A tyrosine on a strand of immunity protein Imm1, from Planctomycetaceae, marks the site covered by this nanobody, and residues from two binder loops meet on it. Wherever these pages speak of a structure, a contact or an effect on binding, it is computed rather than measured.

The target sequence, possibly one domain of the protein: MEQMFLIMLPGNGYKAEKLRVAKLSLSEARSIVEKLTGEFCEGIYANLFDDNEDYVNILGGHEGKYVCTYNTLMEGSLFVYRPGCSTMSPKDERVSINESDYYPPEVIVDAETAAQLLYEFIRQGNIPDGFNWHE

The starting nanobody: QVQLQESGGGLVQPGGSLRLSCAASGSTGYRVREGWYRQAPGKQREQVATIYDEDFIIYADSVKGRFTISRDNAKNTVYLQMNSLKPEDTAVYYCNARYLTPGGNAYSSWGQGTQVTVSS

Here is the predicted structure of the unmutated complex.
Amino acid sequence: MEQMFLIMLPGNGYKAEKLRVAKLSLSEARSIVEKLTGEFCEGIYANLFDDNEDYVNILGGHEGKYVCTYNTLMEGSLFVYRPGCSTMSPKDERVSINESDYYPPEVIVDAETAAQLLYEFIRQGNIPDGFNWHE
Amino acid sequence: QVQLQESGGGLVQPGGSLRLSCAASGSTGYRVREGWYRQAPGKQREQVATIYDEDFIIYADSVKGRFTISRDNAKNTVYLQMNSLKPEDTAVYYCNARYLTPGGNAYSSWGQGTQVTVSS
């Protein structure tokens, strides 16, 4: 009937914070995304409890910069791209999203986009429409 | 890296029981969930039972009341007790576990599978 989701955040020390939710408001999604500080190895993981085994990752937070992916067991990852972009530059101009990880600017999004993704994923239970998804 | 090893499969008559085990070894991150999946010839893999950290458990409708998933944290082992087996339960059973790195990225490991055959 009502779908249940697990949201995990990197925790203090050896323990990740876990949330089990059936729904999430946009303001709650924004609050969760803003917990990312951009320190090394921080991210948000979310999955639907059913047998789909897909999950969303939201990484980053440094200077309000995020990378968002939708992941499947069989097909790898899709990234949210900025409008009008569909491929990563193979090279050079990388942007920091935390103190250790760098990504091409085409996949760097803001906190509002990351929050909308988390909100829509929790609402729909599969890859949300309305985002510019590419490999 | 986590390695998963299943055991306990075999041939059993309808109405019989088997207990599958999945032992995890190697380096692990934060455990998200562990589960049993099965695949019969010519069919897609399906979830059988999943246990999340903190004992949230999900069963496929076809096995509810007959199968029980459990975990022994000290042994890093997940079990599937299968009772009242039916020919329709014939499949290769796979253990799967998903882990989360401190940075929030996830990875999964699969076992090699163990054959369960329920023959009338």

Residues are numbered sequentially along each chain, not by an antibody scheme, and every swap is in the binder. That tyrosine is target Y45, contacted at the start by binder V32 from CDR1 and by R98, L100 and A106 from CDR3. CDR2 gathers around target F49.

Problem 1. How does the starting design fare with G103A and G104T in CDR3?

Solution. It ranks far lower. Binder G103 made backbone hydrogen bonds with target C41 and G43, and G104 with target N57. With both replaced, the nanobody cannot be placed reliably. The loop may need glycine's small size or backbone freedom, though neither swap can be singled out here.

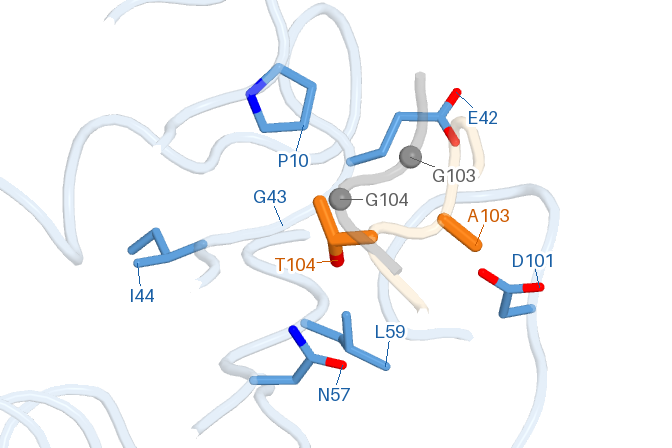
G103A and G104T near target G43, I44 and N57, with old side chains gray, new ones orange and target residues blue. In every panel, a dashed line is a polar contact in that particular model; the text goes by what most predictions agree on, which may be fewer bonds.

Problem 2. What follows from R33Y in CDR1 together with N105R in CDR3?

Solution. Predicted binding is improved, and both swaps are carried forward. Binder R33 only grazed target E53, whereas Y33 rests against target N52. Binder R105 keeps the asparagine's contact with target L59 and adds a salt bridge to target D101. Binder Y37 and Y52 also gain hydrogen bonds to target N52. Either the new charge pair or this polar network could explain the gain.

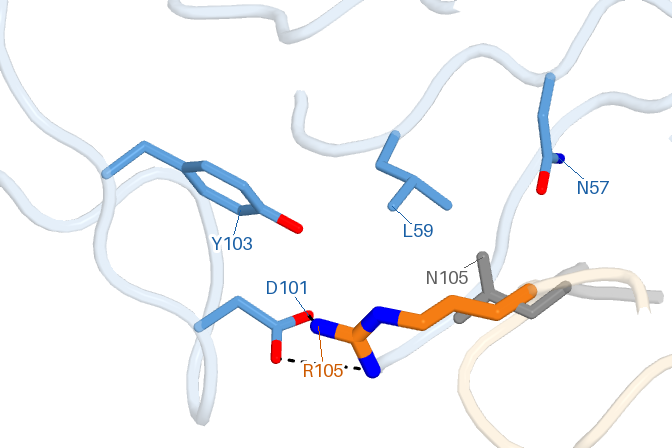
N105R beside target N57, L59, D101 and Y103.

Problem 3. What does G104A alone do to the best design so far?

Solution. It reduces predicted binding. The alanine retains the backbone bond to target N57 and adds packing against target P10, G43, I44 and Y45. However, binder A106 loses its bond to target N57, and binder Y52 its bond to target N47. Even a methyl group may be enough to shift the loop, so more contact need not mean a better fit.

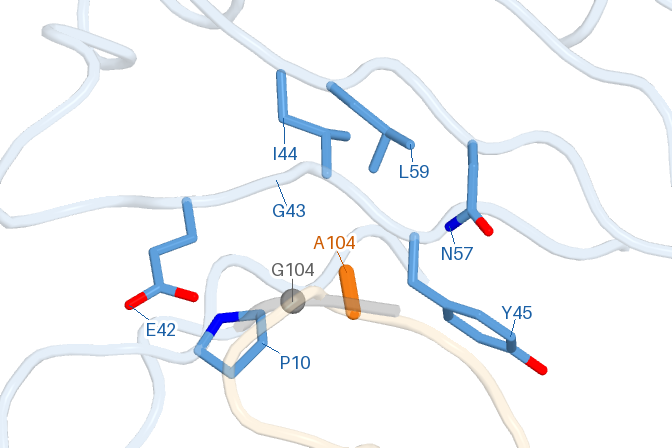
G104A among target P10, G43, I44, Y45 and N57.

Problem 4. R105K exchanges one positive CDR3 side chain for another. Where does this design rank?

Solution. It ranks about the same, and R105 stays. Lysine still lies against target L59 but lacks the salt bridge to target D101. This suggests that the bridge contributes little.

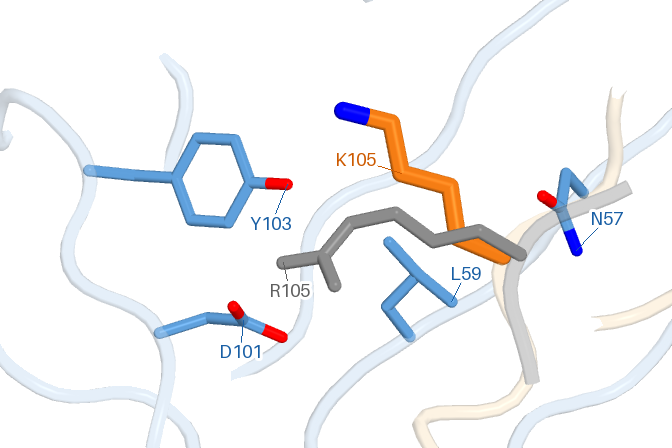
R105K with target L59, D101 and Y103.

Problem 5. Suppose CDR1 takes V32W and CDR2 takes F56M. What is the result?

Solution. Predicted binding is greatly reduced. Binder V32 sat against target M8 and Y45, and the tryptophan also reaches target L6, N47 and Y55. Binder M56 keeps the contact with target F49 and adds target K18 and R20. Meanwhile binder R98 loses its hold on target Y45, and binder D53 its salt bridge with target R20. The bulky indole may displace its neighbours, but the two swaps are not separated.

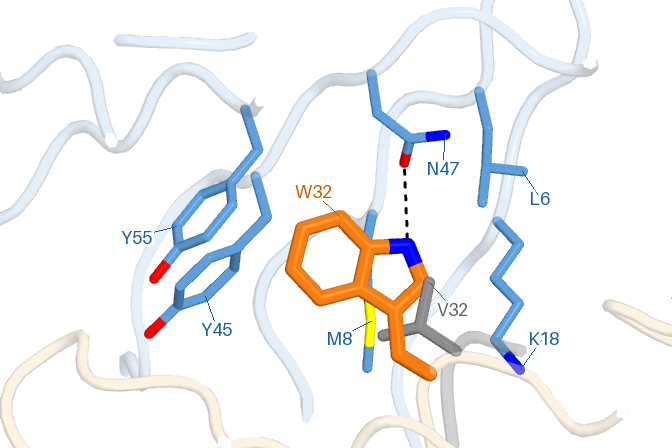
V32W among target L6, M8, Y45, N47 and Y55.

Problem 6. How do L100E and A106I, both in CDR3, affect the ranking?

Solution. The design falls far below the best so far. Binder L100 lay against target M8 and Y45, while A106 touched target Y45 and Y55 and made backbone bonds to target Y55 and N57. No dependable model of the new complex emerges. A charge on a nonpolar patch and a branched side chain in a tight space are both plausible causes.

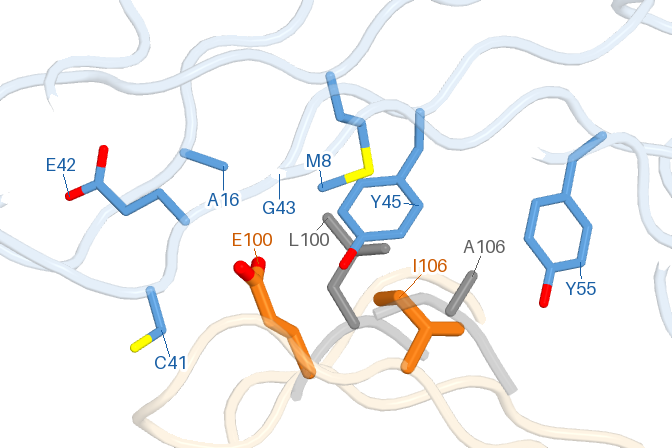
L100E and A106I near target M8, Y45 and Y55.

Problem 7. L100F puts an aromatic ring in CDR3. How does predicted binding respond?

Solution. Predicted binding is reduced. Phenylalanine meets target M8 and Y45 just as leucine did, and binder Q47 gains a bond to the backbone of target D51. These contacts do not explain the decline.

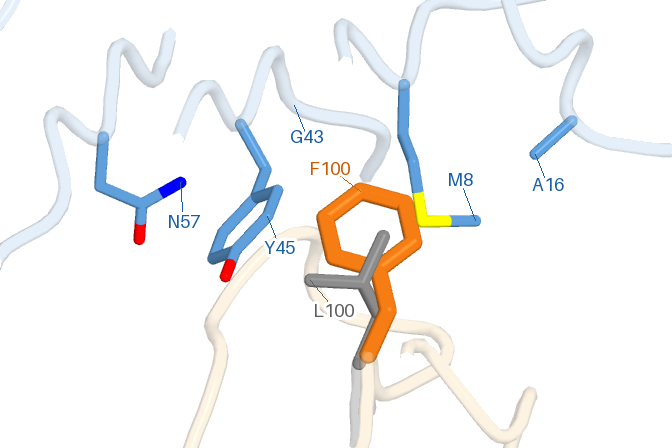
L100F beside target M8, A16 and Y45.

Problem 8. What happens with Y52L in CDR2 and S108R in CDR3?

Solution. This design ranks much lower. Binder Y52 packed against target L6 and F49 and hydrogen-bonded to target N47, N52 and the F49 backbone, while binder S108 only brushed target L73. The new arrangement is too uncertain to read. Leucine lacks both ring and hydroxyl, which makes it the likelier cause, though the arginine may contribute.

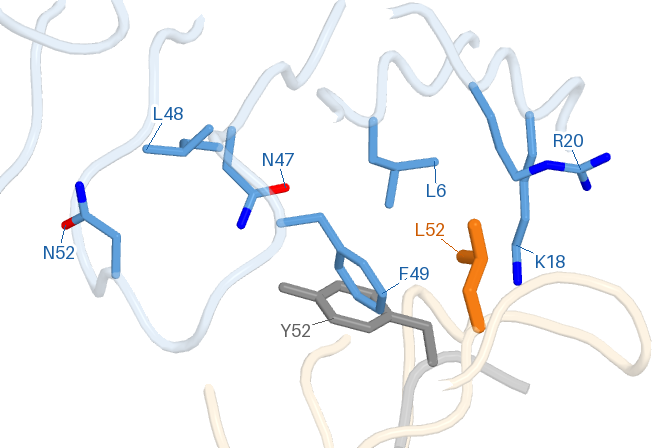
Y52L with target L6, N47, F49 and N52.

Problem 9. F56W enlarges an aromatic side chain in CDR2. How does it compare?

Solution. It ranks higher, and W56 joins the best design so far. Phenylalanine packed only against target F49, but tryptophan also covers target L6, K18, L19 and R20. The backbones of binder R31 and V32 gain hydrogen bonds to target K18. The broader ring apparently suits these strand residues enough to outweigh two lost links, from binder D53 to target R20 and from binder Y52 to target N52.

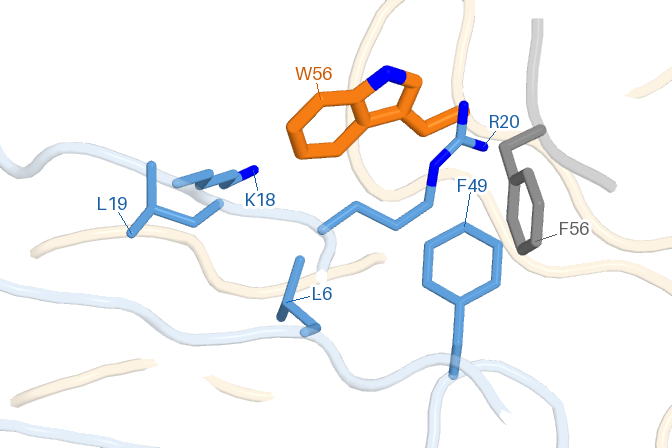
F56W beside target L6, K18, L19, R20 and F49.

Problem 10. What is the effect of Y33W in CDR1?

Solution. Predicted binding is essentially unchanged, so Y33 remains. Either ring rests on target N52. Hydrogen bonds to that asparagine are reshuffled, with binder Q47 and Y52 replacing Y37, and binder W56 loses contact with target K18 and L19. Gains and losses may simply cancel.

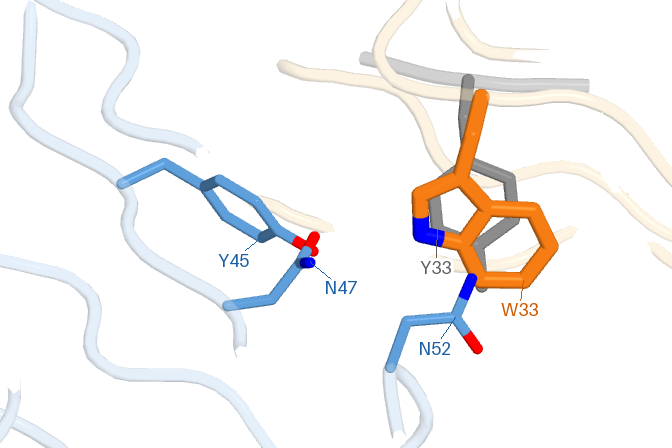
Y33W near target Y45, N47 and N52.

Problem 11. V32L adds a carbon to a CDR1 side chain. Where does that leave the design?

Solution. Far lower in the ranking. Leucine still touches target M8 and Y45, but binder positions 31 and 32 both lose their backbone bonds to target K18. Binder Y30 and Y52 also lose bonds to the target's backbone. A longer side chain probably pushes CDR1 away, which would fit the earlier design containing V32W.

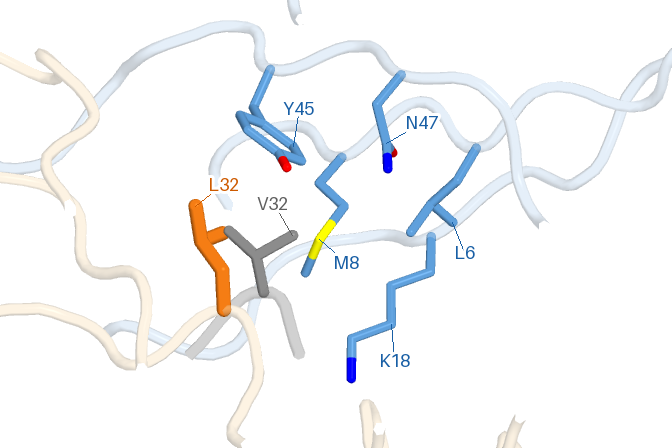
V32L among target M8, K18 and Y45.

Problem 12. Consider Y30L in CDR1 with D53V in CDR2. What is predicted?

Solution. A large reduction in predicted binding. Binder Y30 bonded to the backbone of target Y14 and touched target K15 and A16, whereas leucine touches target M8 and A16 and makes no such bond. Binder V53 packs against target L6 and K18, where aspartate hardly reached the lysine. The CDR1 backbone bonds to target K18 vanish again, and a new salt bridge to it from binder E54 does not appear to compensate. Either swap could be responsible.

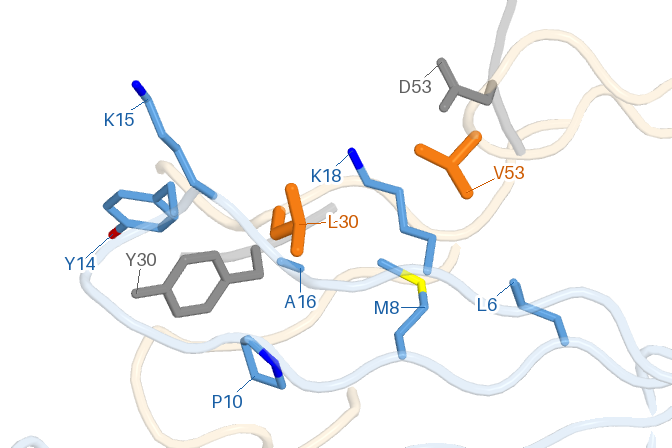
Y30L and D53V with target L6, M8, Y14, A16 and K18.

Problem 13. How does W56Y in CDR2 perform?

Solution. It ranks lower. Tyrosine keeps contact with target R20 and F49 but gives up packing on target L6, K18 and L19. Binder R31, V32 and Y52 all lose backbone bonds to target K18. As with phenylalanine, a single ring seems too small to span this patch.

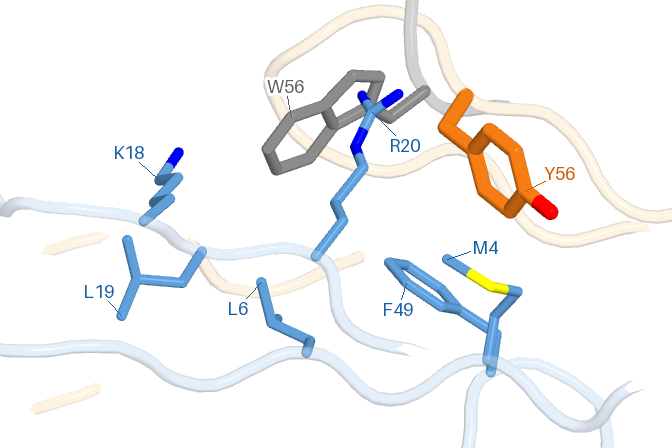
W56Y near target L6, K18, R20 and F49.

Problem 14. R31V removes a positive charge from CDR1. What comes of it?

Solution. Predicted binding drops sharply. Both residues contact the target through the same backbone bond to its K18. Farther off, binder Y52 loses hydrogen bonds to target N47 and the F49 backbone. The local contacts leave it unclear why arginine is preferred.

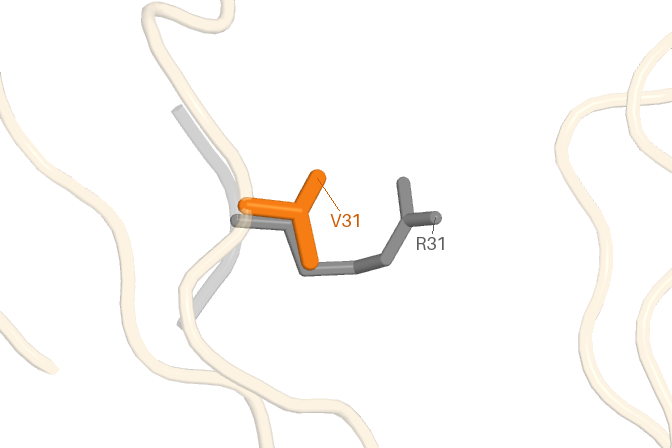
R31V, with no target residue close enough to be drawn.

Problem 15. How does a design with V32F in CDR1 and R105N in CDR3 rank?

Solution. It ranks far below the best design so far. Binder V32 fitted against target M8 and Y45 with its backbone bonded to target K18, and binder R105 by now packed only against target L59. The altered nanobody has no trustworthy placement. Crowding at position 32 would agree with the leucine result, but a cost from R105N cannot be excluded.

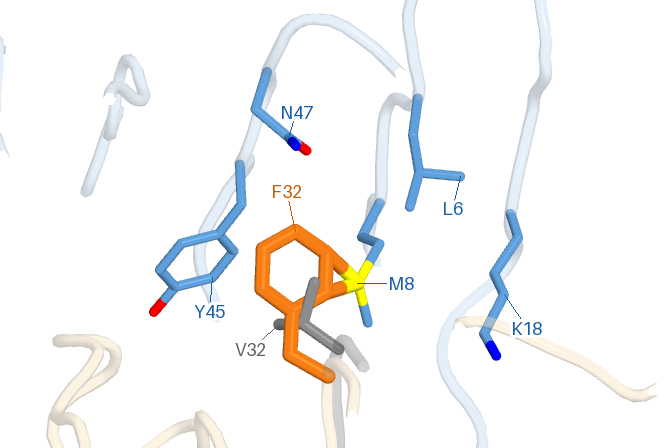
V32F among target L6, M8, K18 and Y45.

Problem 16. What does R98Y in CDR3 do?

Solution. It greatly reduces predicted binding. Binder R98 lay along target Y45 and Y55, hydrogen-bonding to target Y45 and the N52 backbone. With tyrosine, the complex cannot be modelled with confidence. A rigid ring may not fit where a flexible chain did.

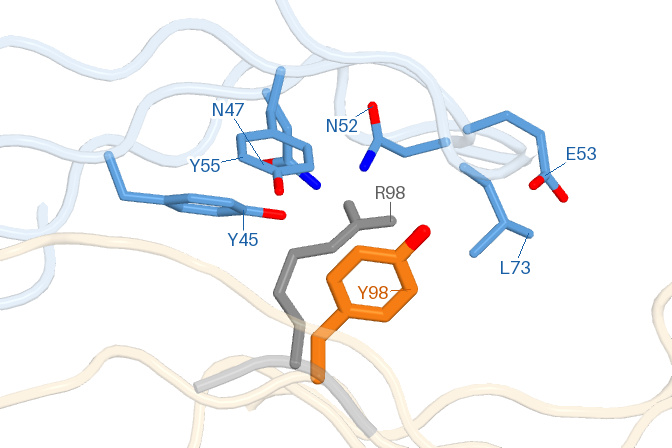
R98Y beside target Y45, N52 and Y55.

Problem 17. What does R98M do at the same position?

Solution. It improves predicted binding, and M98 is kept. Methionine preserves the packing against target Y45 and Y55 without arginine's hydrogen bonds. Binder Y33 gains a bond to target N52, binder R45 meets target M74, and binder A106 packs against target N57, while binder R105 slips off target L59. Taken with R98Y, this suggests that the two target rings favor a slim, flexible, nonpolar partner.

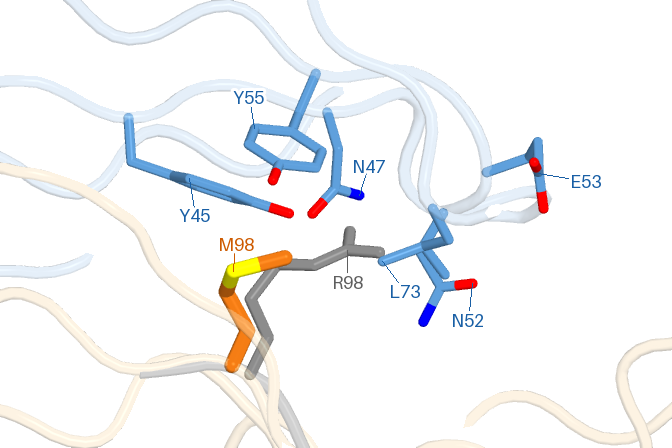
R98M beside target Y45, N52 and Y55.

Problem 18. What results from pairing R31F in CDR1 with R105L in CDR3?

Solution. The design ranks much lower. Binder F31 keeps the backbone bond to target K18, and position 105 only skims target N57, L59 and Y103 before and after. Elsewhere, binder L100 loses contact with target Y45, and binder Y30 moves from target E42 to Y14 and K15. The swapped residues' own contacts offer no explanation. R31V hints that losing R31 matters, but this pair does not isolate it.

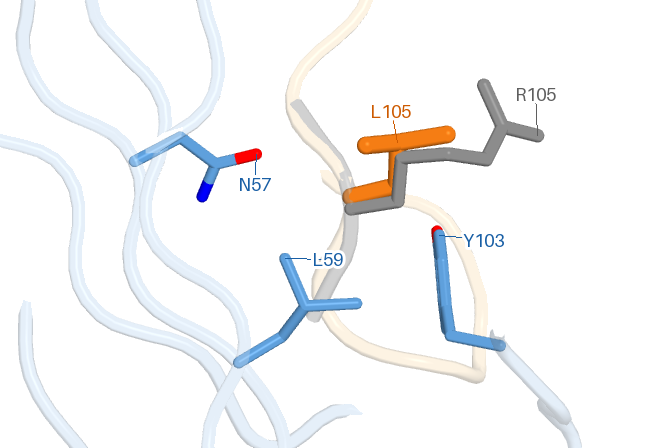
R105L near target N57, L59 and Y103.

The best design overall carries R33Y, F56W, R98M and N105R. It ranks far higher than the start, and its interface is predicted with confidence.

Its sequence: QVQLQESGGGLVQPGGSLRLSCAASGSTGYRVYEGWYRQAPGKQREQVATIYDEDWIIYADSVKGRFTISRDNAKNTVYLQMNSLKPEDTAVYYCNAMYLTPGGRAYSSWGQGTQVTVSS

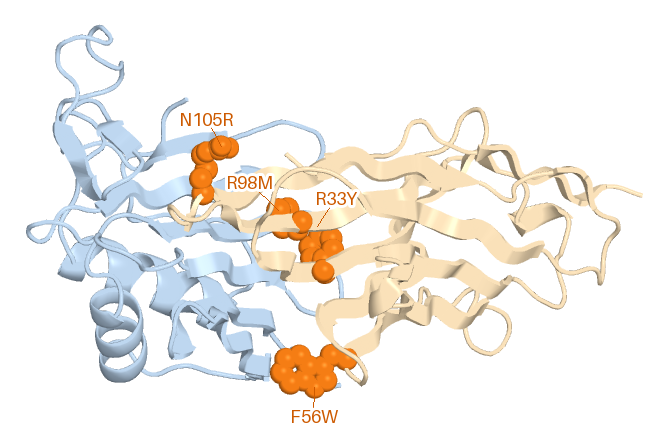
The whole final complex, with the target pale blue, the binder pale orange and the side chains that differ from the start as orange spheres.

The predictions favor a binder that covers the target's strands with side chains of well-matched size. Around target M8, Y45 and Y55, that means valine at binder position 32, flexible methionine at 98 and leucine at 100. Glycine is preferred at 104, and binder G103 and A106 are worth keeping, although they were changed only in pairs. Over target L6, K18, R20 and F49, the broad ring of binder W56 does best, alongside Y52, which both packs and hydrogen-bonds. Tyrosine or tryptophan at binder 33 suits target N52, and arginine or lysine serves at binder 105.

The predictions disfavor extra bulk at binder 32 and 104, rings at 98 and 100, and replacement of R31. They also tend to disfavor swaps that cost the CDR1 backbone bonds to target K18 or the bond from binder Y52 to target N47, even when new packing appears in exchange.